# Designing a minibinder for type I 3-dehydroquinate dehydratase

The target is type I 3-dehydroquinate dehydratase from Apilactobacillus.

Target sequence: MIDVSKWQEEPTKIAVPITGKNQDEIKREVILINDSIDNIDLIEWRIDYIDDLSLSNLKKCNDIIRDIRIPLILTLRSIDEGGNEINDDYFKVLSQCIESLSFDILDVEIDRPFDINSLINQAHQHDIGVIISHHDLKHVLGEASMIDKFKLMENHHADIAKIAIMPTDEKDVLELINASLFAKQQLQIPLISMAMGEKGMISRIMPSHFGSSVSFGSLDKSSAPGQINVTDLRRIINLLR

Starting binder sequence: MDDEFERLLRRLRRATDDEEIEELLIEMLRHLLRNPGSPHHLKFIIRAVKRLLKRRGFGGIFDDDFDFDDDDRRRRRRR

A model of the two together, with the target as the first chain:
């Protein structure tokens, strides 16, 4: 199993998503990742973008992605938390991926309507690390609730705890900062915390000051509002560290 | 604590060296995090970080509504 415990003390990792719908789009993303590989520490494969979730197609896509030899996060982001609607069962798809695919870390959403402990145990039995995650798109969490949710993720045996919020103002961003720094002192596992959108940009370019071990960049050649390419992101994070 | 933030703010307003600006921005953010800050202080730090990044050629990551352009008489007098 990848040892993520050291991430608490290491420089922030830069992750890039793969969101291709099929093998051809994923091949193109792999080329772009290889062109920028010095600025990328992690890949997050968002399989909620895949048109064909059959195990045969997922295995072929997995082989294409594994030609890149950096750690791979497999994520099925639910529509409730900002992902895409799929025709298949969340638990069934992820359970099959654990059994049949090669990847290093599984994302499991804390608020799924099934026993997530079974999925977490299965991942650990296959030497797969677990991110337990929550994406608060509707601003229902305050500072204390975020702290409680980080603790709950650790209590479910997460290897990494993740909270992302969509802020409406700077107060929301401050609440995330405070919750994350408090949780970092209390938890034994690394955190991923970020504020989404343009108002949350400071959390993505100064992640160590938020207590976050990972920030996400784009594969686009140029940065734009809300999308910082991995080359610029590395330079900016290093400048502001 | 507010006195320390105001001292750092005064230094930031006078700084022209990018390394000094960087050090001040990081120290001001650390200060904010240690003292439950206000949204006003965070807004100021965000504006100052945008200024630094624009000078370093990262202006394309910002919305065109850059508030420092509304600040005034300094822009006229620097020229």
């Amino acid at each position: 199993m990848i040892d993520v415990s050291k991430w608490q003390e290491e420089p922030t990792k830069i992750a890039v998503p793969i969101t291709g719908k099929n093998q051809d789009e994923i091949k193109r993303e792999v080329i772009l990742i290889n062109d920028s590989i010095d600025n990328i520490d992690l890949i997050e494969w968002r399989i909620d973008y895949i048109d064909d979730l059959s195990l045969s197609n997922l295995k072929k896509c997995n082989d294409i992605i594994r030609d890149i030899r950096i750690p791979l996060i497999l994520t099925l982001r639910s529509i409730d938390e900002g992902g895409n609607e799929i025709n298949d069962d969340y638990f069934k798809v992820l359970s099959q991926c654990i059994e049949s695919l090669s990847f290093d870390i599984l994302d499991v959403e804390i608020d799924r309507p099934f026993d997530i402990n079974s999925l977490i145990n299965q991942a650990h039995q296959h030497d797969i690390g677990v991110i337990i995650s929550h994406h608060d798109l509707k601003h229902v969490l305050g500072e204390a609730s975020m702290i409680d949710k980080f603790k709950l993720m650790e209590n479910h045996h997460a290897d990494i705890a993740k909270i992302a919020i969509m802020p409406t103002d700077e107060k929301d961003v401050l609440e995330l900062i405070n919750a994350s720094l408090f949780a970092k002192q209390q938890l034994q596992i690394p955190l991923i915390s970020m504020a989404m959108g343009e108002k949350g940009m400071i959390s993505r370019i100064m992640p160590s000051h938020f207590g976050s071990s990972v920030s996400f960049g784009s594969l686009d050649k140029s940065s734009a509002p809300g999308q910082i390419n991995v080359t610029d992101l590395r330079r900016i994070i290093n400048l502001l560290r | 604590m507010d006195d320390e933030f105001e001292r750092l703010l005064r230094r930031l307003r006078r700084a022209t060296d990018d390394e000094e600006i960087e050090e001040l921005l990081i120290e001001m953010l650390r200060h904010l995090l240690r003292n439950p800050g206000s949204p006003h202080h965070l807004k100021f730090i965000i504006r100052a970080v945008k200024r630094l990044l624009k000078r370093r050629g990262f202006g394309g990551i910002f919305d065109d509504d850059f508030d420092f352009d509304d600040d005034d008489r300094r822009r006229r007098r620097r020229r």

Nothing here has been measured in an assay: every structure and every effect on binding is a model's prediction.

## Design 1

The starting binder is the first template, the design on which substitutions are made. What happens when it changes leucine 52 to arginine and phenylalanine 58 to valine?

Result: Computed binding goes down sharply, and the template is kept. In the template, Leu52 on helix 3 rests against target Leu239, while the loop residue Phe58 covers target Asp232, Arg235 and Ile236. The new design cannot be placed reliably. Adding charge at a hydrophobic contact and removing a broad ring could each be costly, but their effects cannot be separated.

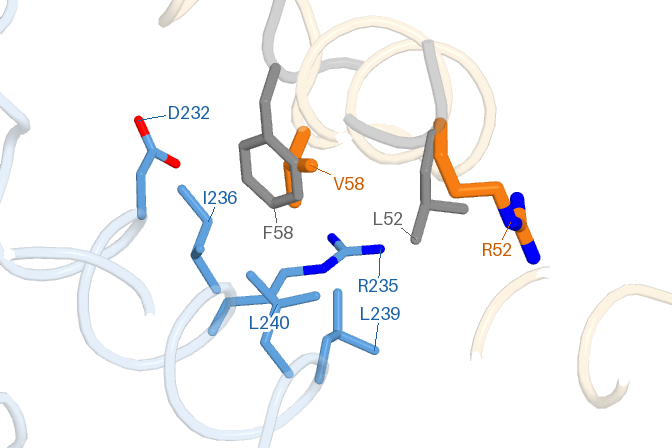
Leucine 52 to arginine and phenylalanine 58 to valine, with old side chains gray, new ones orange, and target residues including Asp232, Arg235, Ile236 and Leu239 blue. The close-ups each come from a single predicted structure, whose polar contacts are dashed; a bond that most other predictions lack is treated as absent in the text.

## Design 2

How does the binder respond to changing leucine 52 to valine and phenylalanine 62 to leucine?

Result: The pair is predicted to diminish binding and is dropped. Val52 still meets target Leu239. In the binder's loop, however, Phe62 lies against target Met201, whereas Leu62 only grazes Met201 and Pro225. Looser packing there is a plausible cause, though the shorter side chain at 52 may contribute.

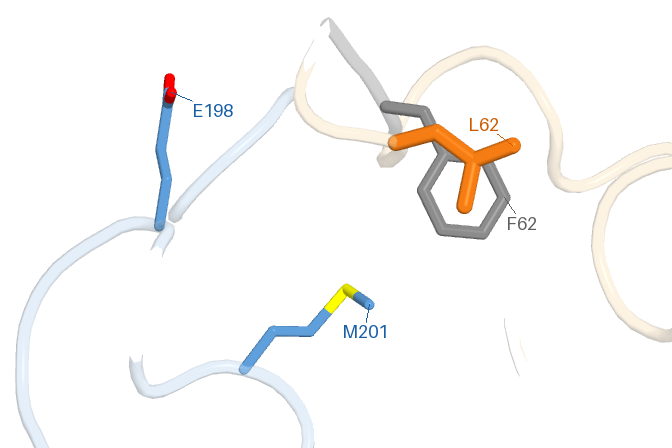
Phenylalanine 62 to leucine, beside target Glu198 and Met201.

## Design 3

What does changing leucine 29 to tyrosine do on the binder's helix 2?

Result: This substitution is predicted to boost binding, and the design becomes the template. Leu29 sits against target Met206 and His209. Tyr29 keeps the Met206 contact and reaches target Leu240, both packing against it and hydrogen bonding to its backbone. Tyrosine probably suits this spot because its ring offers a broad nonpolar face while its hydroxyl can reach a polar partner.

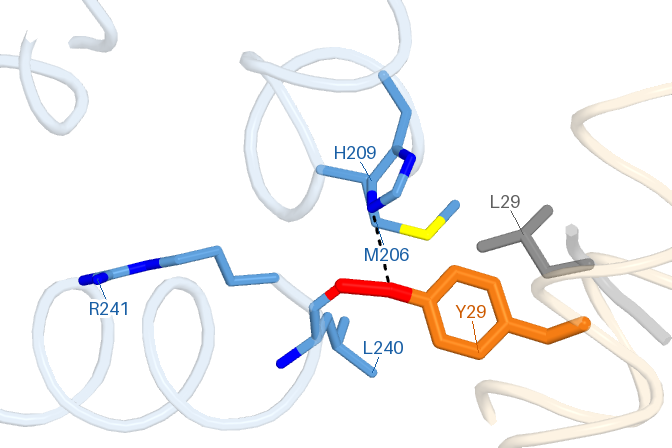
Leucine 29 to tyrosine near target Met206, His209, Leu240 and Arg241, with the old binder laid onto the new pose.

## Design 4

Does it matter if helix 3 changes leucine 53 to valine?

Result: By the model, the design is far less likely to bind, so Leu53 stays. That leucine contacts target Ile236, and with valine no dependable complex emerges. Valine is also hydrophobic, but it is shorter and less comfortable in a helix, so lost reach or a less stable helix could be responsible.

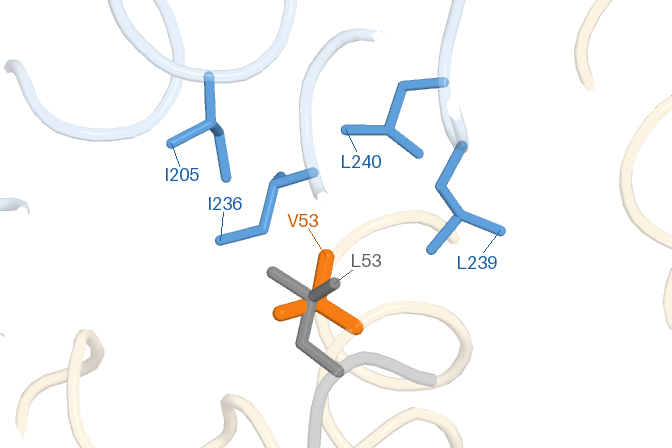
Leucine 53 to valine, among target Ile205, Ile236, Leu239 and Leu240.

## Design 5

What follows from changing arginine 30 to lysine together with isoleucine 61 to threonine?

Result: Computed binding falls steeply, and neither substitution is kept. In the template, binder Arg30 hydrogen bonds to the backbone of target Arg241, and Ile61 in the loop nestles against target Met201 and Ile228. The new design's position is uncertain. Threonine would bring a hydroxyl to a nonpolar patch, and lysine might not reproduce arginine's hydrogen bond; either could matter.

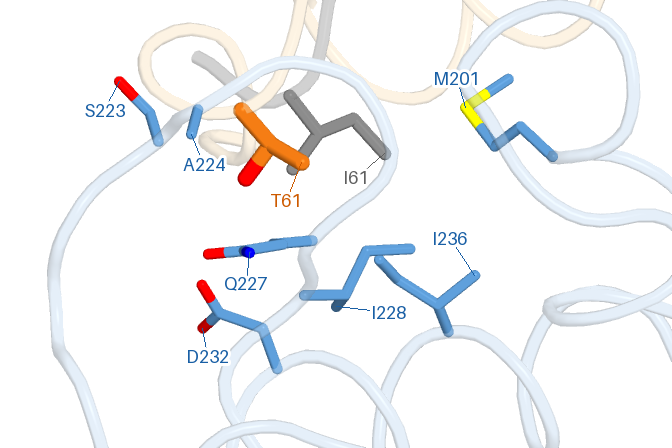
Isoleucine 61 to threonine, with target residues including Met201, Ser223, Ile228 and Ile236.

## Design 6

How do valine 49 to glutamine and aspartate 63 to glutamate fare together?

Result: They are predicted to diminish binding greatly, leaving the template unchanged. Binder Val49 touches target Met206 and Leu240. Binder Asp63 makes a backbone hydrogen bond to target Glu198, although their negative charges lie close together. The model finds no trustworthy arrangement for the new design. A polar glutamine may be a poor match for valine's greasy partners, and glutamate retains the negative charge at 63.

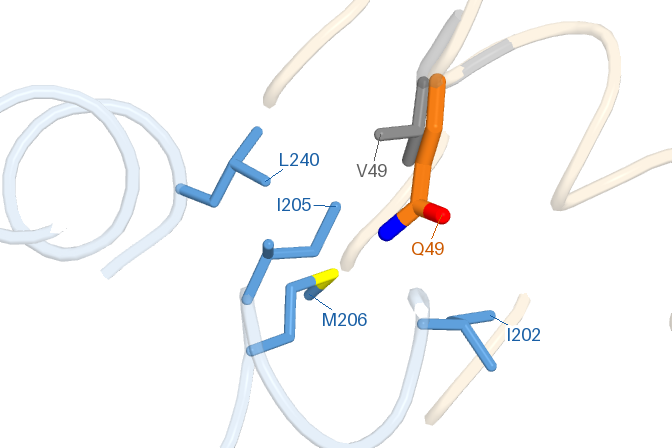
Valine 49 to glutamine, near target Ile202, Ile205, Met206 and Leu240.

## Design 7

What is the effect of changing lysine 43 to leucine on helix 3?

Result: The design is much less likely to bind, by the model, and is set aside. Lys43 lies against target Glu170, while Leu43 touches both Glu170 and Leu174. The binder shifts: its Leu53, Ile61 and Phe62 gain contact with target Ile205, but its Pro39 leaves target Leu174 and its Leu42 leaves target Glu170 and Val173. A positive charge near Glu170 may help hold this end of the helix in place.

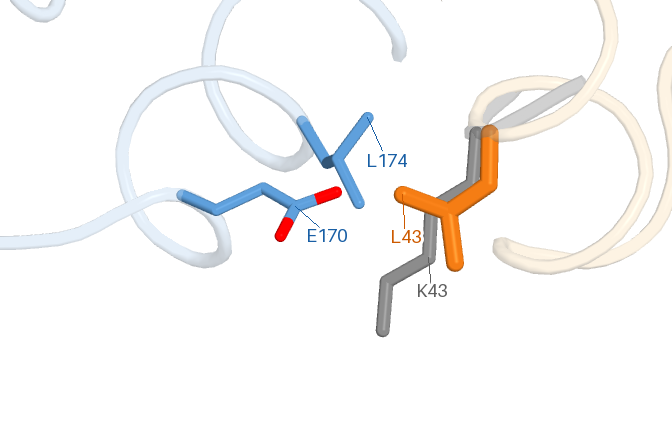
Lysine 43 to leucine beside target Glu170 and Leu174, with the old binder laid onto the new pose.

## Design 8

What if the binder changes lysine 43 to glutamate and phenylalanine 58 to histidine?

Result: Computed binding goes down by a wide margin, so the template stands. With no reliable complex to inspect, the explanation rests on the old contacts. Glu43 would face a like charge in target Glu170, and histidine would offer target Asp232, Arg235 and Ile236 a smaller, more polar ring than phenylalanine does. Both are plausible liabilities.

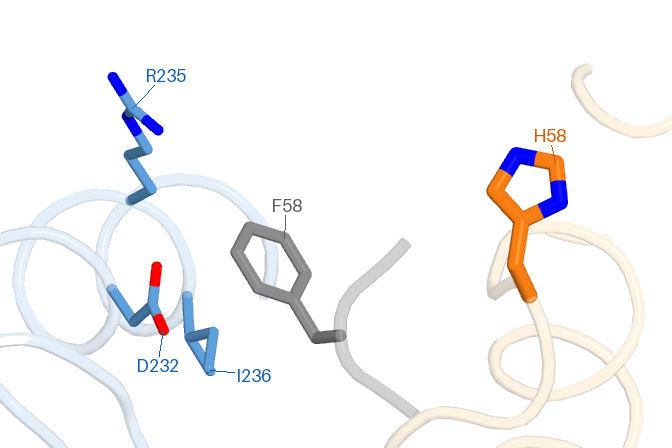
Phenylalanine 58 to histidine near target Asp232, Arg235 and Ile236, with the variant laid onto the earlier design's pose.

## Design 9

How does the prediction respond to arginine 30 to glutamine plus phenylalanine 58 to leucine?

Result: Binding is predicted to diminish, and both are discarded. Leu58 keeps phenylalanine's partners, but Gln30 loses arginine's hydrogen bond to target Arg241. Neighbouring Tyr29 also lets go of target Met206 and Leu240. Binder Leu32 and Val49 gain contacts with target Leu174 and Ile202, respectively, apparently without making up the loss. The disturbance centres on helix 2, though Leu58 may share the blame.

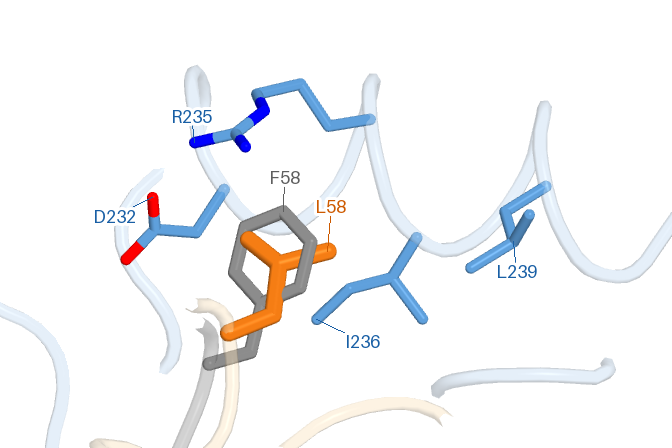
Phenylalanine 58 to leucine, beside target Asp232, Arg235, Ile236 and Leu239.

## Design 10

What happens when phenylalanine 58 to leucine is paired with isoleucine 61 to valine?

Result: The model makes this design far less likely to bind, and the template remains. Leu58 touches target Asp232 and Ile236 but not Arg235, and Val61 keeps target Ile228 while trading Met201 for Ile236. The binder moves, losing the hydrogen bonds from its Tyr29 to target Leu240 and its Asp63 to target Glu198. Smaller loop side chains seem to alter how the whole binder sits.

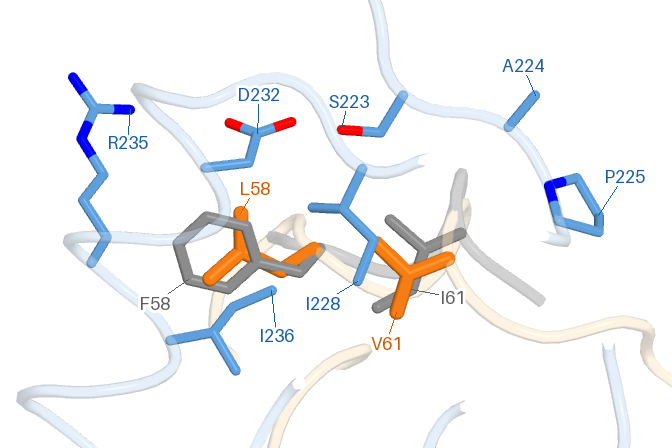
Phenylalanine 58 to leucine and isoleucine 61 to valine, with target residues including Ile228, Asp232, Arg235 and Ile236.

## Design 11

What comes of changing proline 39 to alanine on helix 3?

Result: Computed binding drops heavily, so Pro39 is retained. The proline leans on target Lys171 and Leu174, and the alanine design has no well-defined position on the target. Proline's ring supplies a nonpolar surface and restrains the backbone, and either property may be what alanine lacks.

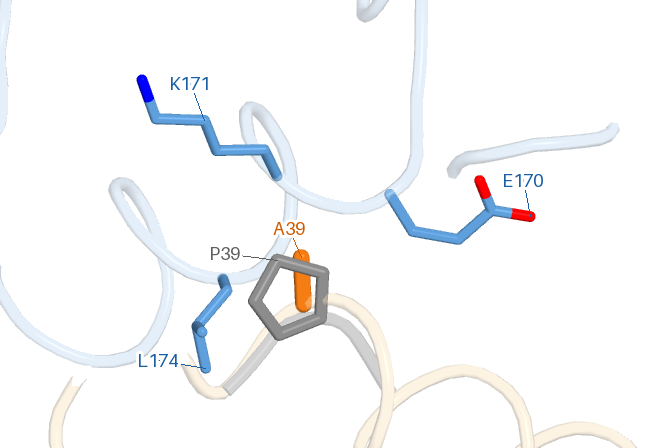
Proline 39 to alanine, next to target Glu170, Lys171 and Leu174.

## Design 12

Where do arginine 30 to alanine and isoleucine 61 to phenylalanine lead?

Result: Together they are predicted to diminish binding severely, and neither carries forward. The model cannot settle on a complex. Alanine has no side-chain group to replace the hydrogen bond to target Arg241, and a rigid ring may not fit where Ile61 meets target Met201 and Ile228. Which matters more is unresolved.

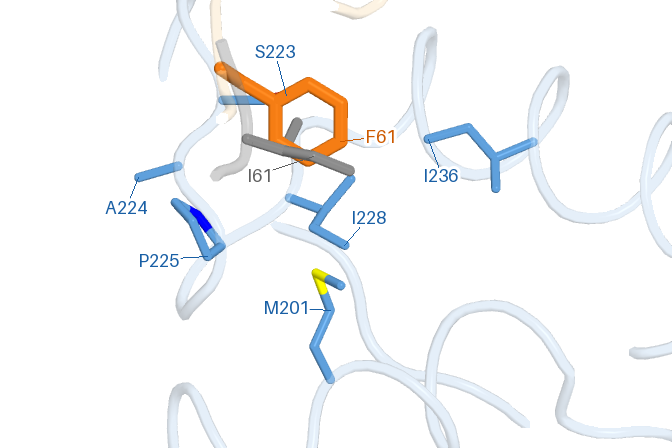
Isoleucine 61 to phenylalanine, with target residues including Met201, Pro225, Ile228 and Ile236.

## Design 13

How does arginine 56 to tyrosine play out on helix 3?

Result: Computed binding goes down, and the template keeps Arg56. Both side chains rest on target Leu239, so the contacts do not explain the difference. Arginine's flexibility or charge may suit the site better than an aromatic ring.

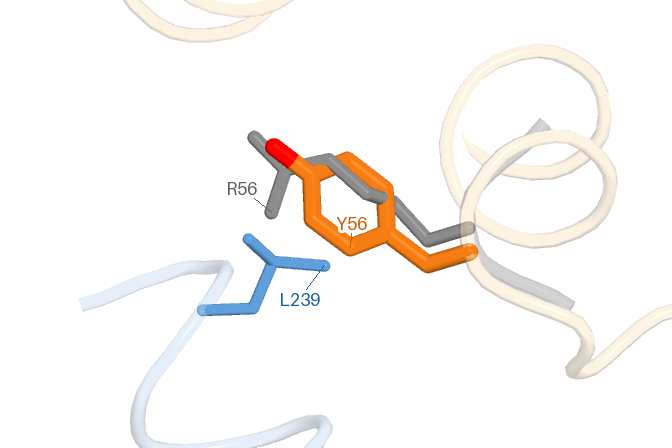
Arginine 56 to tyrosine, beside target Leu239.

## Design 14

And what about arginine 56 to phenylalanine?

Result: This design is also less likely to bind, by the model, and is not adopted. Phe56 maintains the contact with target Leu239, but binder Leu52 loses its own, and binder Asp63 loses its backbone hydrogen bond to target Glu198. Since both aromatic residues fall short, tyrosine's hydroxyl is unlikely to be the main problem.

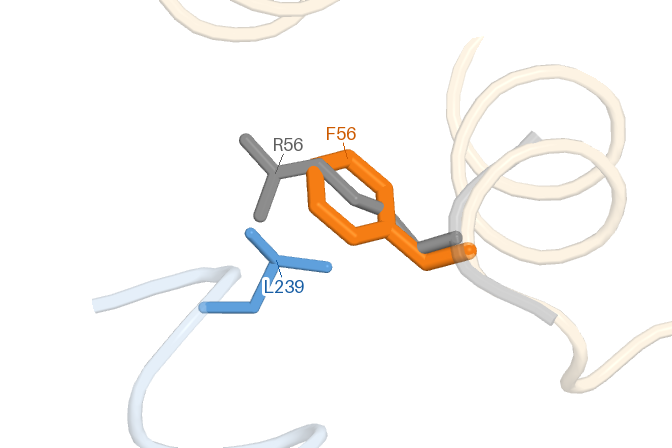
Arginine 56 to phenylalanine, beside target Leu239.

## Design 15

What do glutamate 22 to glutamine and aspartate 63 to serine do together?

Result: They are predicted to boost binding greatly, and this design becomes the template. Glu22 has no stable partner in the previous template, whereas Gln22 hydrogen bonds to the backbone of target Asn238 and touches Arg241. Ser63 keeps the backbone hydrogen bond to target Glu198, adds another bond to that residue and contacts target Pro225.

Helix 2 rearranges its contacts too. Binder Asp18 reaches target Leu239, and binder Leu25 meets target Met206 and Leu240, while Tyr29 gives up target Leu240 and Arg30 its bond to target Arg241. Relieving repulsion at Glu198 and adding hydrogen bonds probably outweigh those losses, but neither substitution can be credited alone.

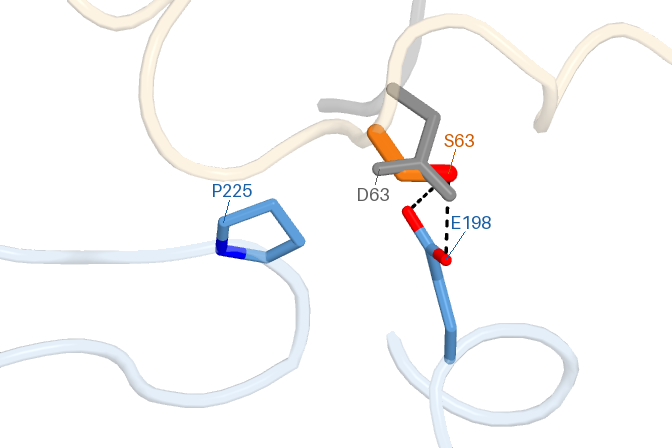
Aspartate 63 to serine, near target Glu198 and Pro225.

## Design 16

What is the outcome of changing aspartate 18 to glutamate and lysine 50 to alanine?

Result: Computed binding is about the same, and the template is retained. Glu18 loses aspartate's contact with target Leu239, and position 50 has no lasting partner either way. Binder Gln22 moves from target Asn238 and Arg241 to Leu239, and binder Leu25 leaves target Met206. Meanwhile, binder Ile26 and Tyr29 gain target Leu240 and Ile202, respectively. These exchanges appear to cancel out.

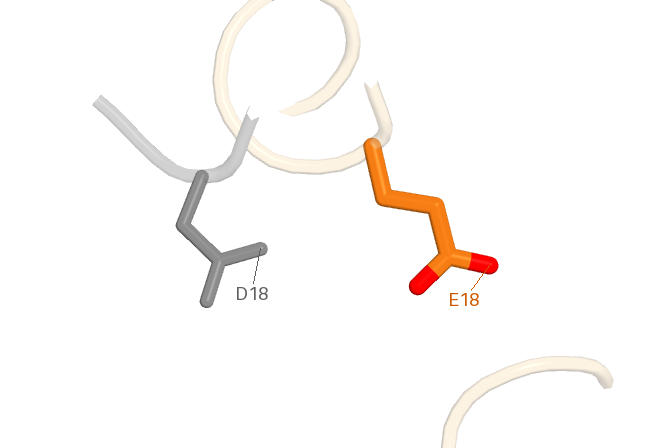
Aspartate 18 to glutamate, with the old binder laid onto the new pose and no target residue close enough to draw.

## What the predictions favor

The best overall is design 15, which carries leucine 29 to tyrosine, glutamate 22 to glutamine and aspartate 63 to serine. By the model, it forms a confidently placed interface and is far more likely to bind than the starting binder.

Final binder sequence: MDDEFERLLRRLRRATDDEEIQELLIEMYRHLLRNPGSPHHLKFIIRAVKRLLKRRGFGGIFSDDFDFDDDDRRRRRRR

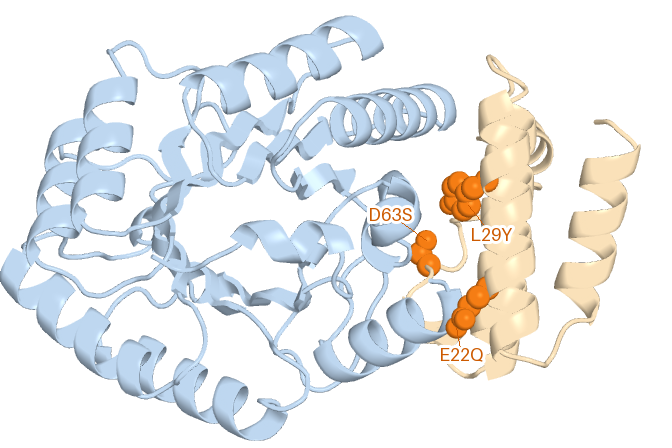
The whole final complex, with the target pale blue, the binder pale orange and the side chains that differ from the start as orange spheres.

The predictions favor closely fitted hydrophobic side chains. On helix 3, these include Pro39 and Leu42 against target Leu174, Val49 against target Ile202, and Leu53 against target Ile236 and Leu240. In the loop, they are Phe58 against target Ile236, Ile61 against target Met201 and Ile228, and Phe62 against Met201, although the loop evidence comes only from paired substitutions. On helix 2, tyrosine is preferred to leucine at 29, beside target Met206.

Around this packing, the model prefers Lys43 near target Glu170, Arg56 on target Leu239 and, as a pair, the neutral hydrogen-bonding residues Gln22 and Ser63 near target Asn238 and Glu198. It argues against shortening the hydrophobic anchors or making them polar, trading Pro39 for alanine, removing the positive charge at 43 and putting an aromatic ring at 56. A negative charge beside target Glu198 is probably also best avoided.